Side-chain swaps in a minibinder against a YCII-related domain protein

A proline set within a helix, with small alanines around it and an arginine close by, marked the site on the target, a bacterial YCII-related domain-containing protein. Every structure and outcome described here came from a model's prediction, and none from an experiment.

Target sequence: MKYAAVIEYLQDAEVVNAHRPAHRAYLAGLLAEGKLAASGPFVDGFGALIVYEADSLEAAEALIQNDPFKAAGVFLRWTVREWKVVISSPTAMTVA

Starting binder, 63 residues: QPPPKPPSPEVRRELIEALEELLEMRRNGGIDERQFRKNLAIFREIFARLGLGELFEAILRAQ

Co-folded model of the target and the binder:
């Protein structure tokens, strides 16, 4: 099942930038384990969309809680909702 | 203990790039030494869990 997390970031670019490498590594690990469908920051720099692949809302919440950005205080607020993919385009979701 | 599945080339590339970014931040003073050691431990664990422990250590030795 997919869970879409919309996340608000701490407005402190130095803290966000200092912890971004560990956050990226964490997500790459989730991707390798089949636990991540997509991730990226909003272009305004104040948040992110992360789509998890998880067995429950509780499992998706645990993935958020274990993220280095959570421990660093970068994740201020978030909502997590189960998401059903009805229409998609793999080519439109290509990372440059 | 079954071996971990090898990560895709794309995942491997993402991990290498993220680690190199962390190492660059240390060289540039963009992260203090205590925070660097905490983040490095996170990387070590992730690489090891994915069967990339030797790659992790090789990248560190190349610094």

The binder laid two helices against this site. From the first, Val11 and Leu15 covered the target's Ala25, Ala28, Leu31 and Ala32, while binder residues Ala18, Glu21, Leu22 and Met25 gathered around the proline, Pro21. The binder's Glu14, Glu17 and Glu21 formed salt bridges with target Arg24. From the second helix, Phe43 rested on the target's Pro21, Ala22 and Ala25, Ile42 on its Pro68, Ile46 on its Ala25 and Tyr26, and Leu50 on its Ala32. Binder Gln35 hydrogen-bonded to target His19, and binder Arg49 paired with target Glu33. This binder served as the initial working design, the one against which swaps were made and judged.

With serine in place of Ala18 in its first helix, the binder was predicted to hold the target more tightly. Serine sat against target Pro21 just as alanine had, and binder Glu14 gained a contact with target Ala28. No hydrogen bond to the target appeared for the new hydroxyl, so the contacts did little to explain the gain. Ser18 entered the working design.

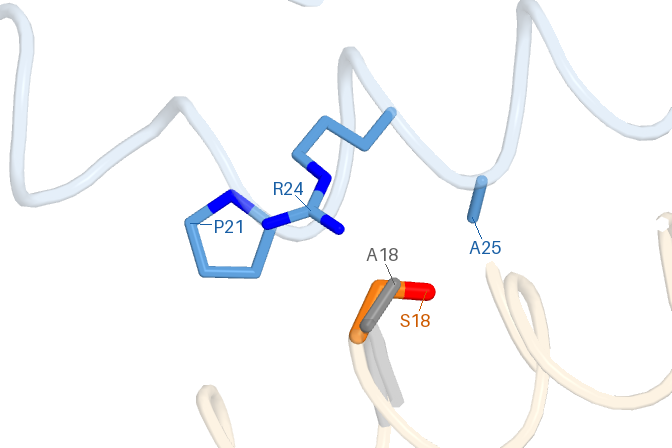
Serine (orange) in place of binder Ala18 (gray), with target Pro21, Arg24 and Ala25 in blue. Only one of the repeated predictions is pictured each time, with dashes for its possible hydrogen bonds; the description keeps to bonds found in a majority of the models.

After phenylalanine went in place of Val11, histidine in place of Phe43 and phenylalanine in place of Arg49, predicted binding deteriorated sharply. The model could no longer place the binder reliably. The old residues had supplied two nonpolar patches and the salt bridge to target Glu33, and disturbing any of these could have been responsible. The swaps were dropped.

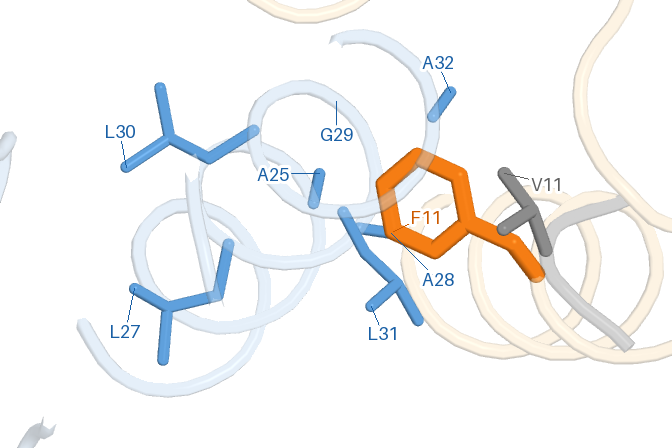
Phenylalanine in place of binder Val11, overlaid on the earlier design's pose near target Ala28, Leu31 and Ala32.

Per the model, tryptophan in place of Met25, methionine in place of Phe43 and tyrosine in place of Arg49 moved binding far below that of the working design. Met25 had covered target Ala18 and Pro21, whereas tryptophan lay on target Asn17 and Ala18, away from the proline. Met43 kept the partners of phenylalanine, and binder Leu22 touched target Pro21. Tyr49 still reached target Glu33, but with a hydrogen bond and packing instead of a salt bridge. The lost charge pair and the bulky tryptophan were both plausible causes, and the design was set aside.

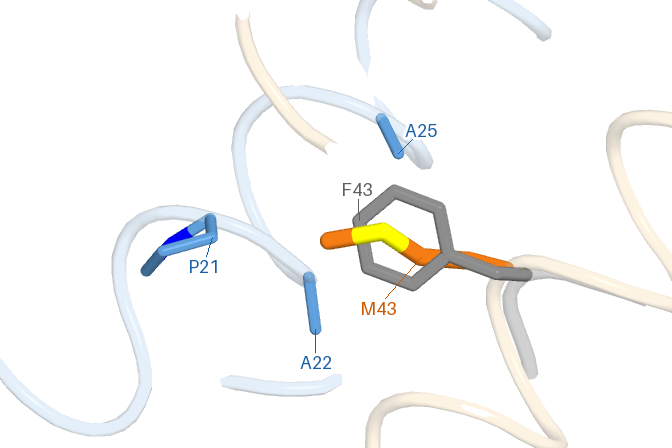
Methionine in place of binder Phe43, beside target Pro21, Ala22 and Ala25.

With arginine in place of Glu14, lysine in place of Glu17 and glutamate in place of Arg49, the binder was expected to bind far less tightly, and it had no dependable pose. Binder Glu14 had paired with target Arg24 and binder Arg49 with target Glu33, while Glu17 by then had no stable partner. The reversals plausibly turned both attractions into repulsions, though their effects could not be separated. None was kept.

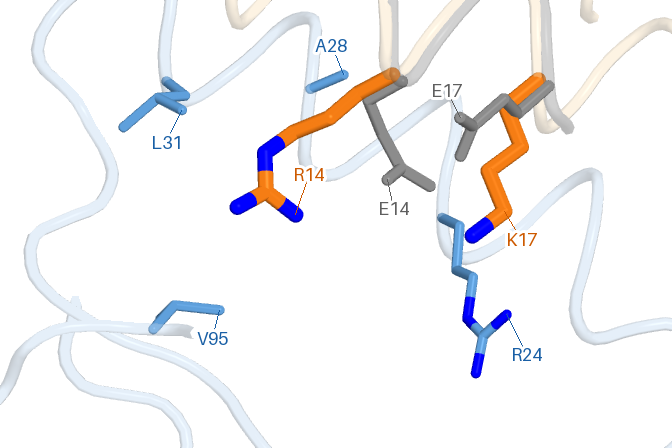
Arginine in place of binder Glu14 and lysine in place of Glu17, near target Arg24, Ala28, Leu31 and Val95.

After isoleucine went in place of Glu14, computed binding improved. The glutamate, in the first helix, had lain against target Arg24 and Ala28 and formed a salt bridge with the arginine. Isoleucine kept only the contact with Ala28. That salt bridge was evidently dispensable, and a branched hydrocarbon probably suited the alanine's methyl group better than a charged side chain did. Ile14 was carried forward.

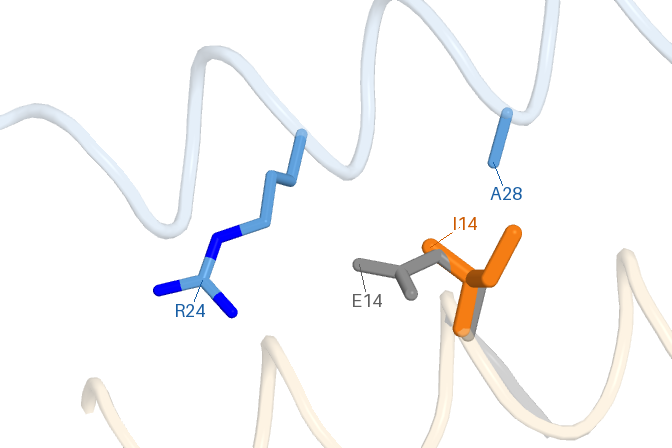
Isoleucine in place of binder Glu14, with target Arg24 and Ala28.

In the model, methionine in place of Val11 sent binding steeply downward. Valine had fitted against target Ala28, Leu31 and Ala32, and methionine held only the latter two. Binder Leu50 shifted from target Ala32 to Gly29, while binder Gln35 packed against target His19 and Asn39 hydrogen-bonded to it. Such scattered changes suggested that the longer side chain altered how the whole binder sat. Val11 stayed.

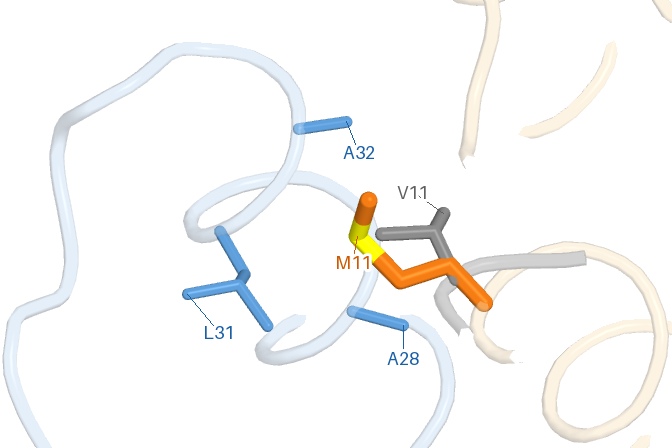
Methionine in place of binder Val11, next to target Ala28, Leu31 and Ala32.

With serine in place of Asn39, the modelled binder appeared to hold the target about as tightly as before. Asparagine had rested on target Ala22 from the second helix, and the shorter serine only grazed it. That contact seemed to matter little, and the working design was left unchanged.

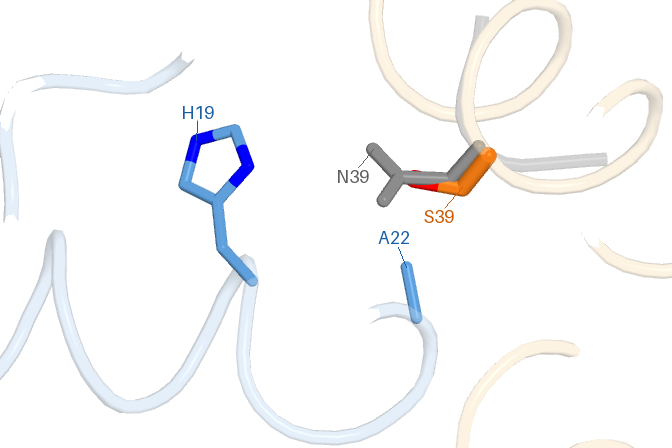
Serine in place of binder Asn39, near target His19 and Ala22.

Once tyrosine stood in place of Ser18, valine in place of Phe43 and histidine in place of Leu50, predicted binding deteriorated badly, and no trustworthy arrangement emerged. Binder Ser18 and Phe43 had both met target Pro21, and Leu50 had covered target Ala32. Tyrosine may have been too large beside the proline, valine too short to replace the ring, or histidine too polar for the alanine. All three were discarded.

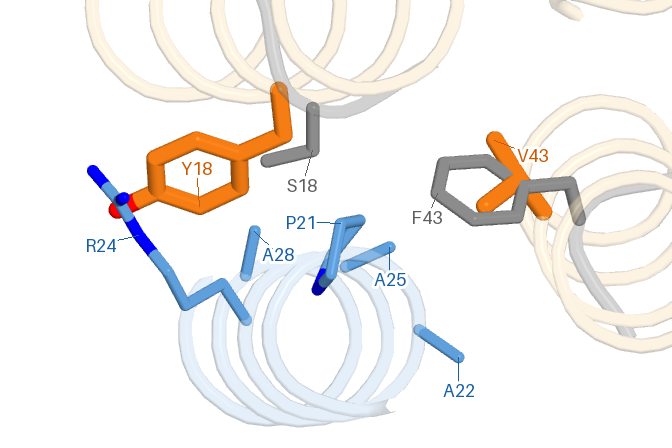
Valine in place of binder Phe43 and tyrosine in place of Ser18, with target Pro21, Ala22, Arg24, Ala25 and Ala28.

Per the model, arginine in place of Ala48 moved binding neither up nor down to any real degree. Although the position lay next to Arg49 in the binder's second helix, neither side chain made lasting contact with the target, which probably explained the indifference. Ala48 was retained.

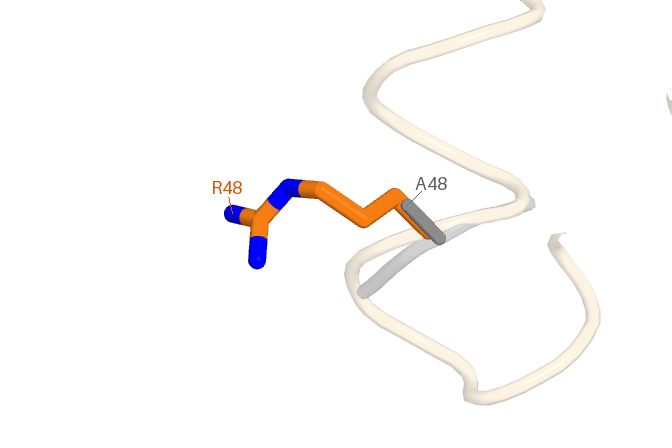
Arginine in place of binder Ala48, with no target residue close enough to draw.

With glutamate in place of Val11, the binder was predicted to bind less tightly. Glutamate kept the contacts with target Leu31 and Ala32 and added a hydrogen bond to the backbone of Ala32, but it lost target Ala28. Binder Leu50 again moved from target Ala32 to Gly29. Methionine had caused the same losses, which pointed to the compact, branched shape of valine as the useful feature, beyond its being nonpolar. The swap was not kept.

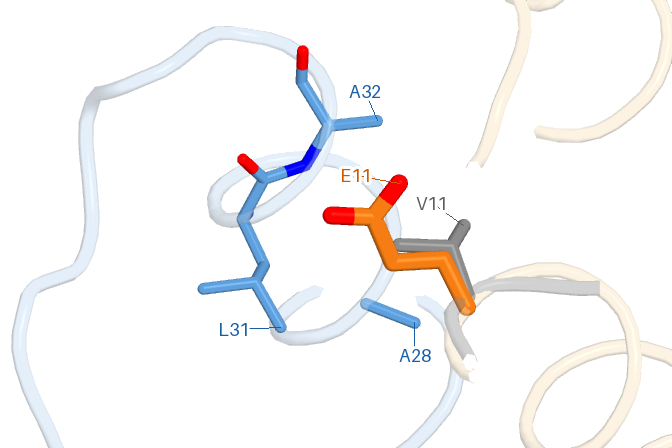
Glutamate in place of binder Val11, beside target Ala28, Leu31 and Ala32.

After valine went in place of Leu15, leucine in place of Ile46 and asparagine in place of Arg49, modelled binding became much poorer. Leu15 had covered target Ala25 and Ala28, but valine only brushed Ala28. Leu46 kept target Ala25 and lost Tyr26, and Asn49 offered nothing to replace the salt bridge with target Glu33. Binder Val11 also let go of target Ala28, and binder Ser18 and Glu21 came off target Pro21, although Leu22 gained it. This general thinning of the interface probably accounted for the drop, and the working design stood.

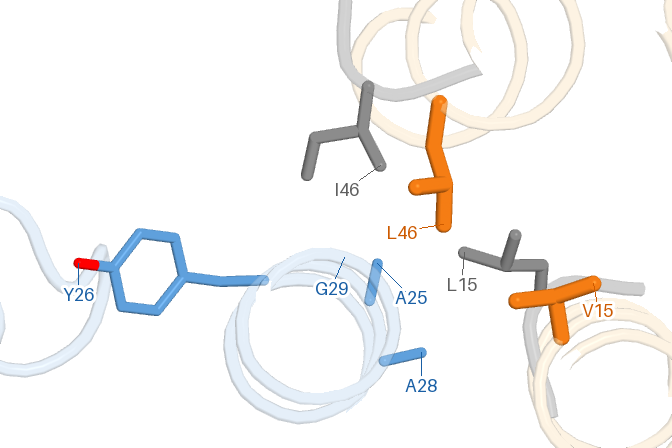
Leucine in place of binder Ile46 and valine in place of Leu15, with target Ala25, Tyr26, Ala28 and Gly29.

According to the model, tryptophan in place of Glu21, tryptophan in place of Gly30 and tyrosine in place of Ile46 pushed binding far downward, leaving the binder's position uncertain. Glu21 had touched target Pro21 and paired with Arg24, Ile46 had covered target Ala25 and Tyr26, and Gly30, in the binder's loop, had scarcely reached target Ala18. There may have been too little room for large rings against the target's helix, but no single swap could be blamed. None was carried forward.

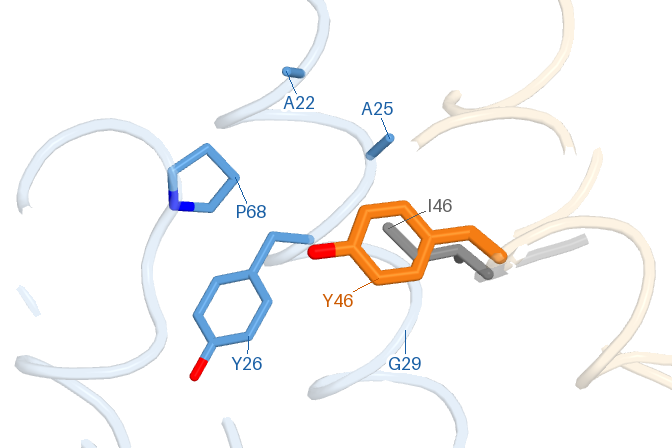
Tyrosine in place of binder Ile46, near target Ala22, Ala25, Tyr26, Gly29 and Pro68.

With serine in place of Asn39, isoleucine in place of Phe43 and valine in place of Ile46, the binder was computed to bind more tightly. Each swap shrank a side chain on the second helix. Ser39 only skimmed target Ala18 and Ala22, Ile43 kept the ring's contacts with target Pro21, Ala22 and Ala25, and Val46 held target Ala25 while giving up Tyr26. Binder Leu22 gained target Pro21 and binder Ile42 gained target Ala22, though Glu21 lost its salt bridge to target Arg24. Smaller side chains may have let the helices settle closer. Since Ser39 alone had made little difference, the other two swaps or the combination seemed the likelier source of the gain. All three joined the working design.

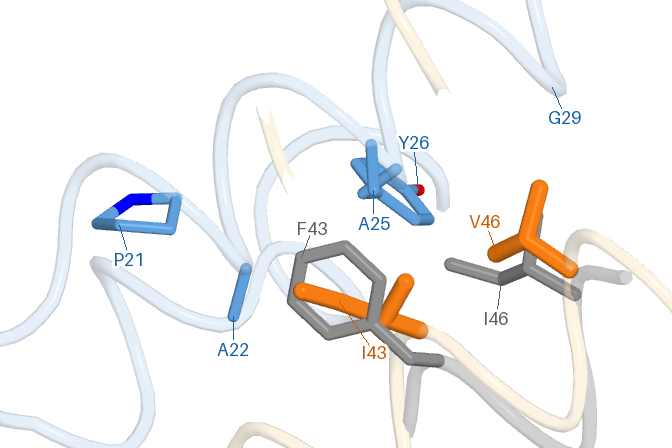
Isoleucine in place of binder Phe43 and valine in place of Ile46, with target Pro21, Ala22, Ala25, Tyr26 and Gly29.

After lysine went in place of Gly30, predicted binding remained comparable. In this working design the loop glycine had no consistent partner on the target, and lysine found none either, presumably staying in solvent. Gly30 remained.

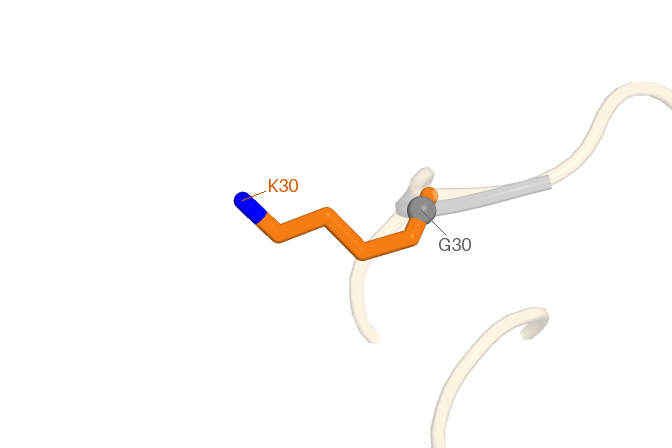
Lysine in place of binder Gly30, with no target residue near enough to show.

Per the model, tyrosine in place of Phe47 left binding about level. Neither ring engaged the target in a sustained way from this position in the second helix, so the added hydroxyl apparently had nothing to offer the interface. The working design kept Phe47.

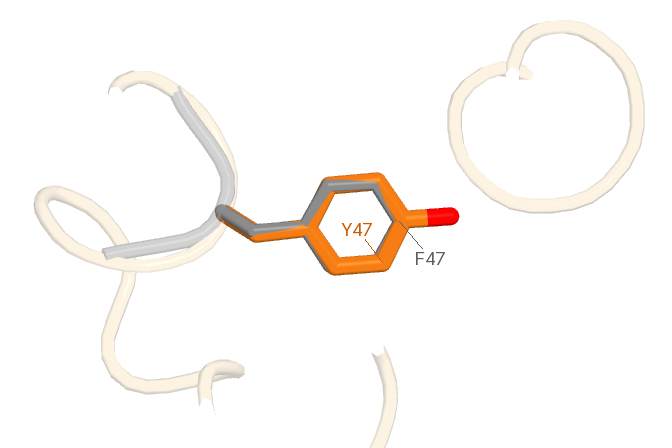
Tyrosine in place of binder Phe47, with no target residue within drawing range.

With arginine in place of Glu10, alanine in place of Ser18 and leucine in place of Met25, the binder was expected to grip the target more tightly. Glu10 had hardly touched target Leu31, whereas arginine lay against Val95 in a target loop. Binder Ala18, a return to the starting residue, stayed on target Pro21, and Leu25 covered target Ala18 and Pro21 as methionine had. Binder Glu21 recovered its salt bridge with target Arg24, and Ile31 in the binder's loop gained target Ala18. The added contacts at both ends of the site and the restored charge pair could have explained the gain, though it could not be assigned to one swap. All three were adopted.

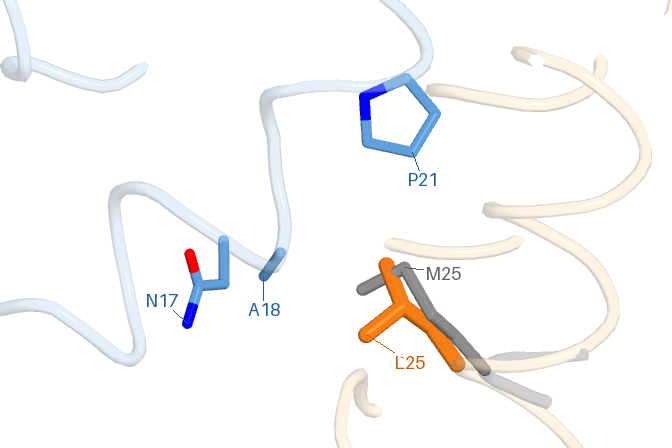
Leucine in place of binder Met25, beside target Asn17, Ala18 and Pro21.

After valine went in place of Glu21, methionine in place of Ile42 and tyrosine in place of Ile43, computed binding deteriorated severely, and the model did not settle on a credible complex. Valine could not form the salt bridge that Glu21 had made with target Arg24. The two isoleucines had between them covered target Pro21, Ala22, Ala25 and Pro68, and longer or bulkier replacements may have spoiled that fit. The swaps were dropped.

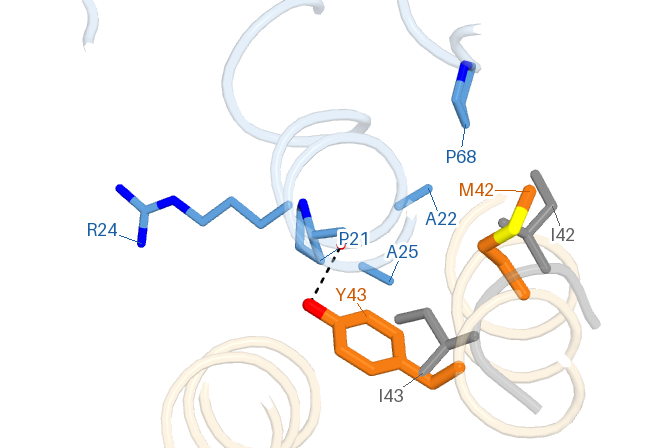
Tyrosine in place of binder Ile43 and methionine in place of Ile42, near target Pro21, Ala22, Arg24, Ala25 and Pro68.

In the model, methionine in place of Ser39 moved binding a long way down. Where serine had only skimmed the surface, methionine pressed against target Ala18, His19 and Ala22. Binder Glu21 gained a contact with target Pro21, but binder Gln35 lost its hold on target His19. The long side chain may have crowded out the glutamine or propped the helices apart, so that its extra contacts came at a greater cost. Ser39 stayed.

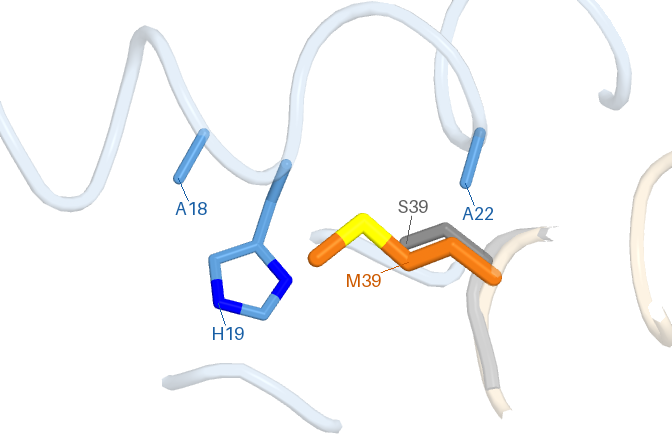
Methionine in place of binder Ser39, with target Ala18, His19 and Ala22.

With serine in place of Leu25, arginine in place of Ser39 and methionine in place of Ile43, the binder was predicted to bind far less tightly. Ser25 gave up the leucine's contacts with target Ala18 and Pro21, and Met43 kept target Pro21 and Ala25 but lost Ala22. Arg39 lay across target Ala18, His19 and Ala22, hydrogen-bonding to His19 and the backbone of Ala18. Binder Leu22, Ile31 and Gln35 lost target Pro21, Ala18 and His19 respectively, while binder Glu21 gained the proline. The pattern resembled the suspected crowding by Met39, but reduced nonpolar cover of the proline could have mattered as much. The working design was unchanged.

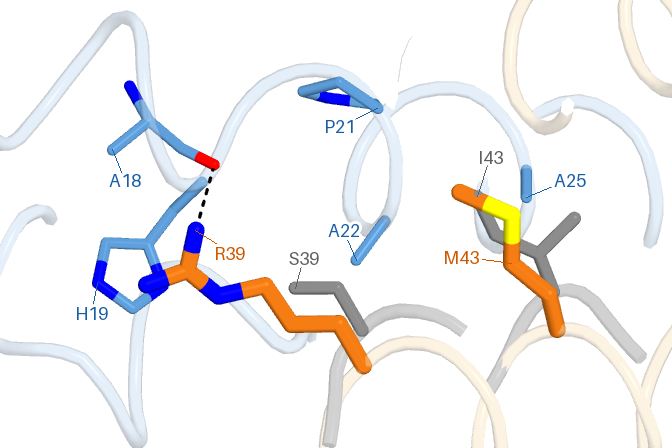
Methionine in place of binder Ile43 and arginine in place of Ser39, with target Ala18, His19, Pro21, Ala22 and Ala25.

The best design overall was the working design carrying Arg10, Ile14, Leu25, Ser39, Ile43 and Val46. It was predicted to bind far better than the starting binder, and its interface was modelled with confidence.

Final binder: QPPPKPPSPRVRRILIEALEELLELRRNGGIDERQFRKSLAIIREVFARLGLGELFEAILRAQ

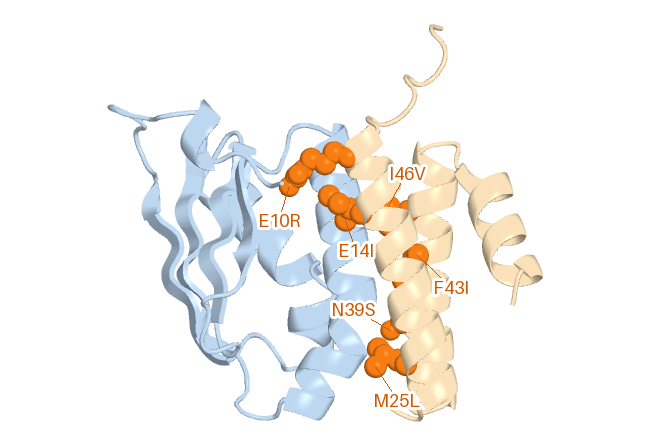
The final complex, with the target in pale blue, the binder in pale orange and the side chains that differ from the start as orange spheres.

The predictions favored compact aliphatic side chains laid along the target's alanine-rich helix. At one end, binder Val11, Ile14, Leu15, Val46 and Leu50 covered target Ala25, Ala28, Leu31 and Ala32. Single swaps supported valine at position 11 and isoleucine over glutamate at 14. Toward the other end, binder Leu22, Leu25 and Ile43 surrounded target Pro21, together with a small alanine or serine at position 18, while Ile42 spanned target Ala22 and Pro68. The best design also kept salt bridges from binder Glu21 to target Arg24 and from binder Arg49 to target Glu33, with Arg10, Ile31 and Gln35 meeting target Val95, Ala18 and His19 at the edges.

The predictions disfavored longer side chains at binder positions 11 and 39, even when they added contacts or hydrogen bonds. Designs that removed Arg49, shortened Leu15 or put large rings at positions 18, 21, 25 or 46 also fared much worse, although those swaps always came with others. Single swaps at positions 30, 47 and 48, which lay off the interface, made little predicted difference.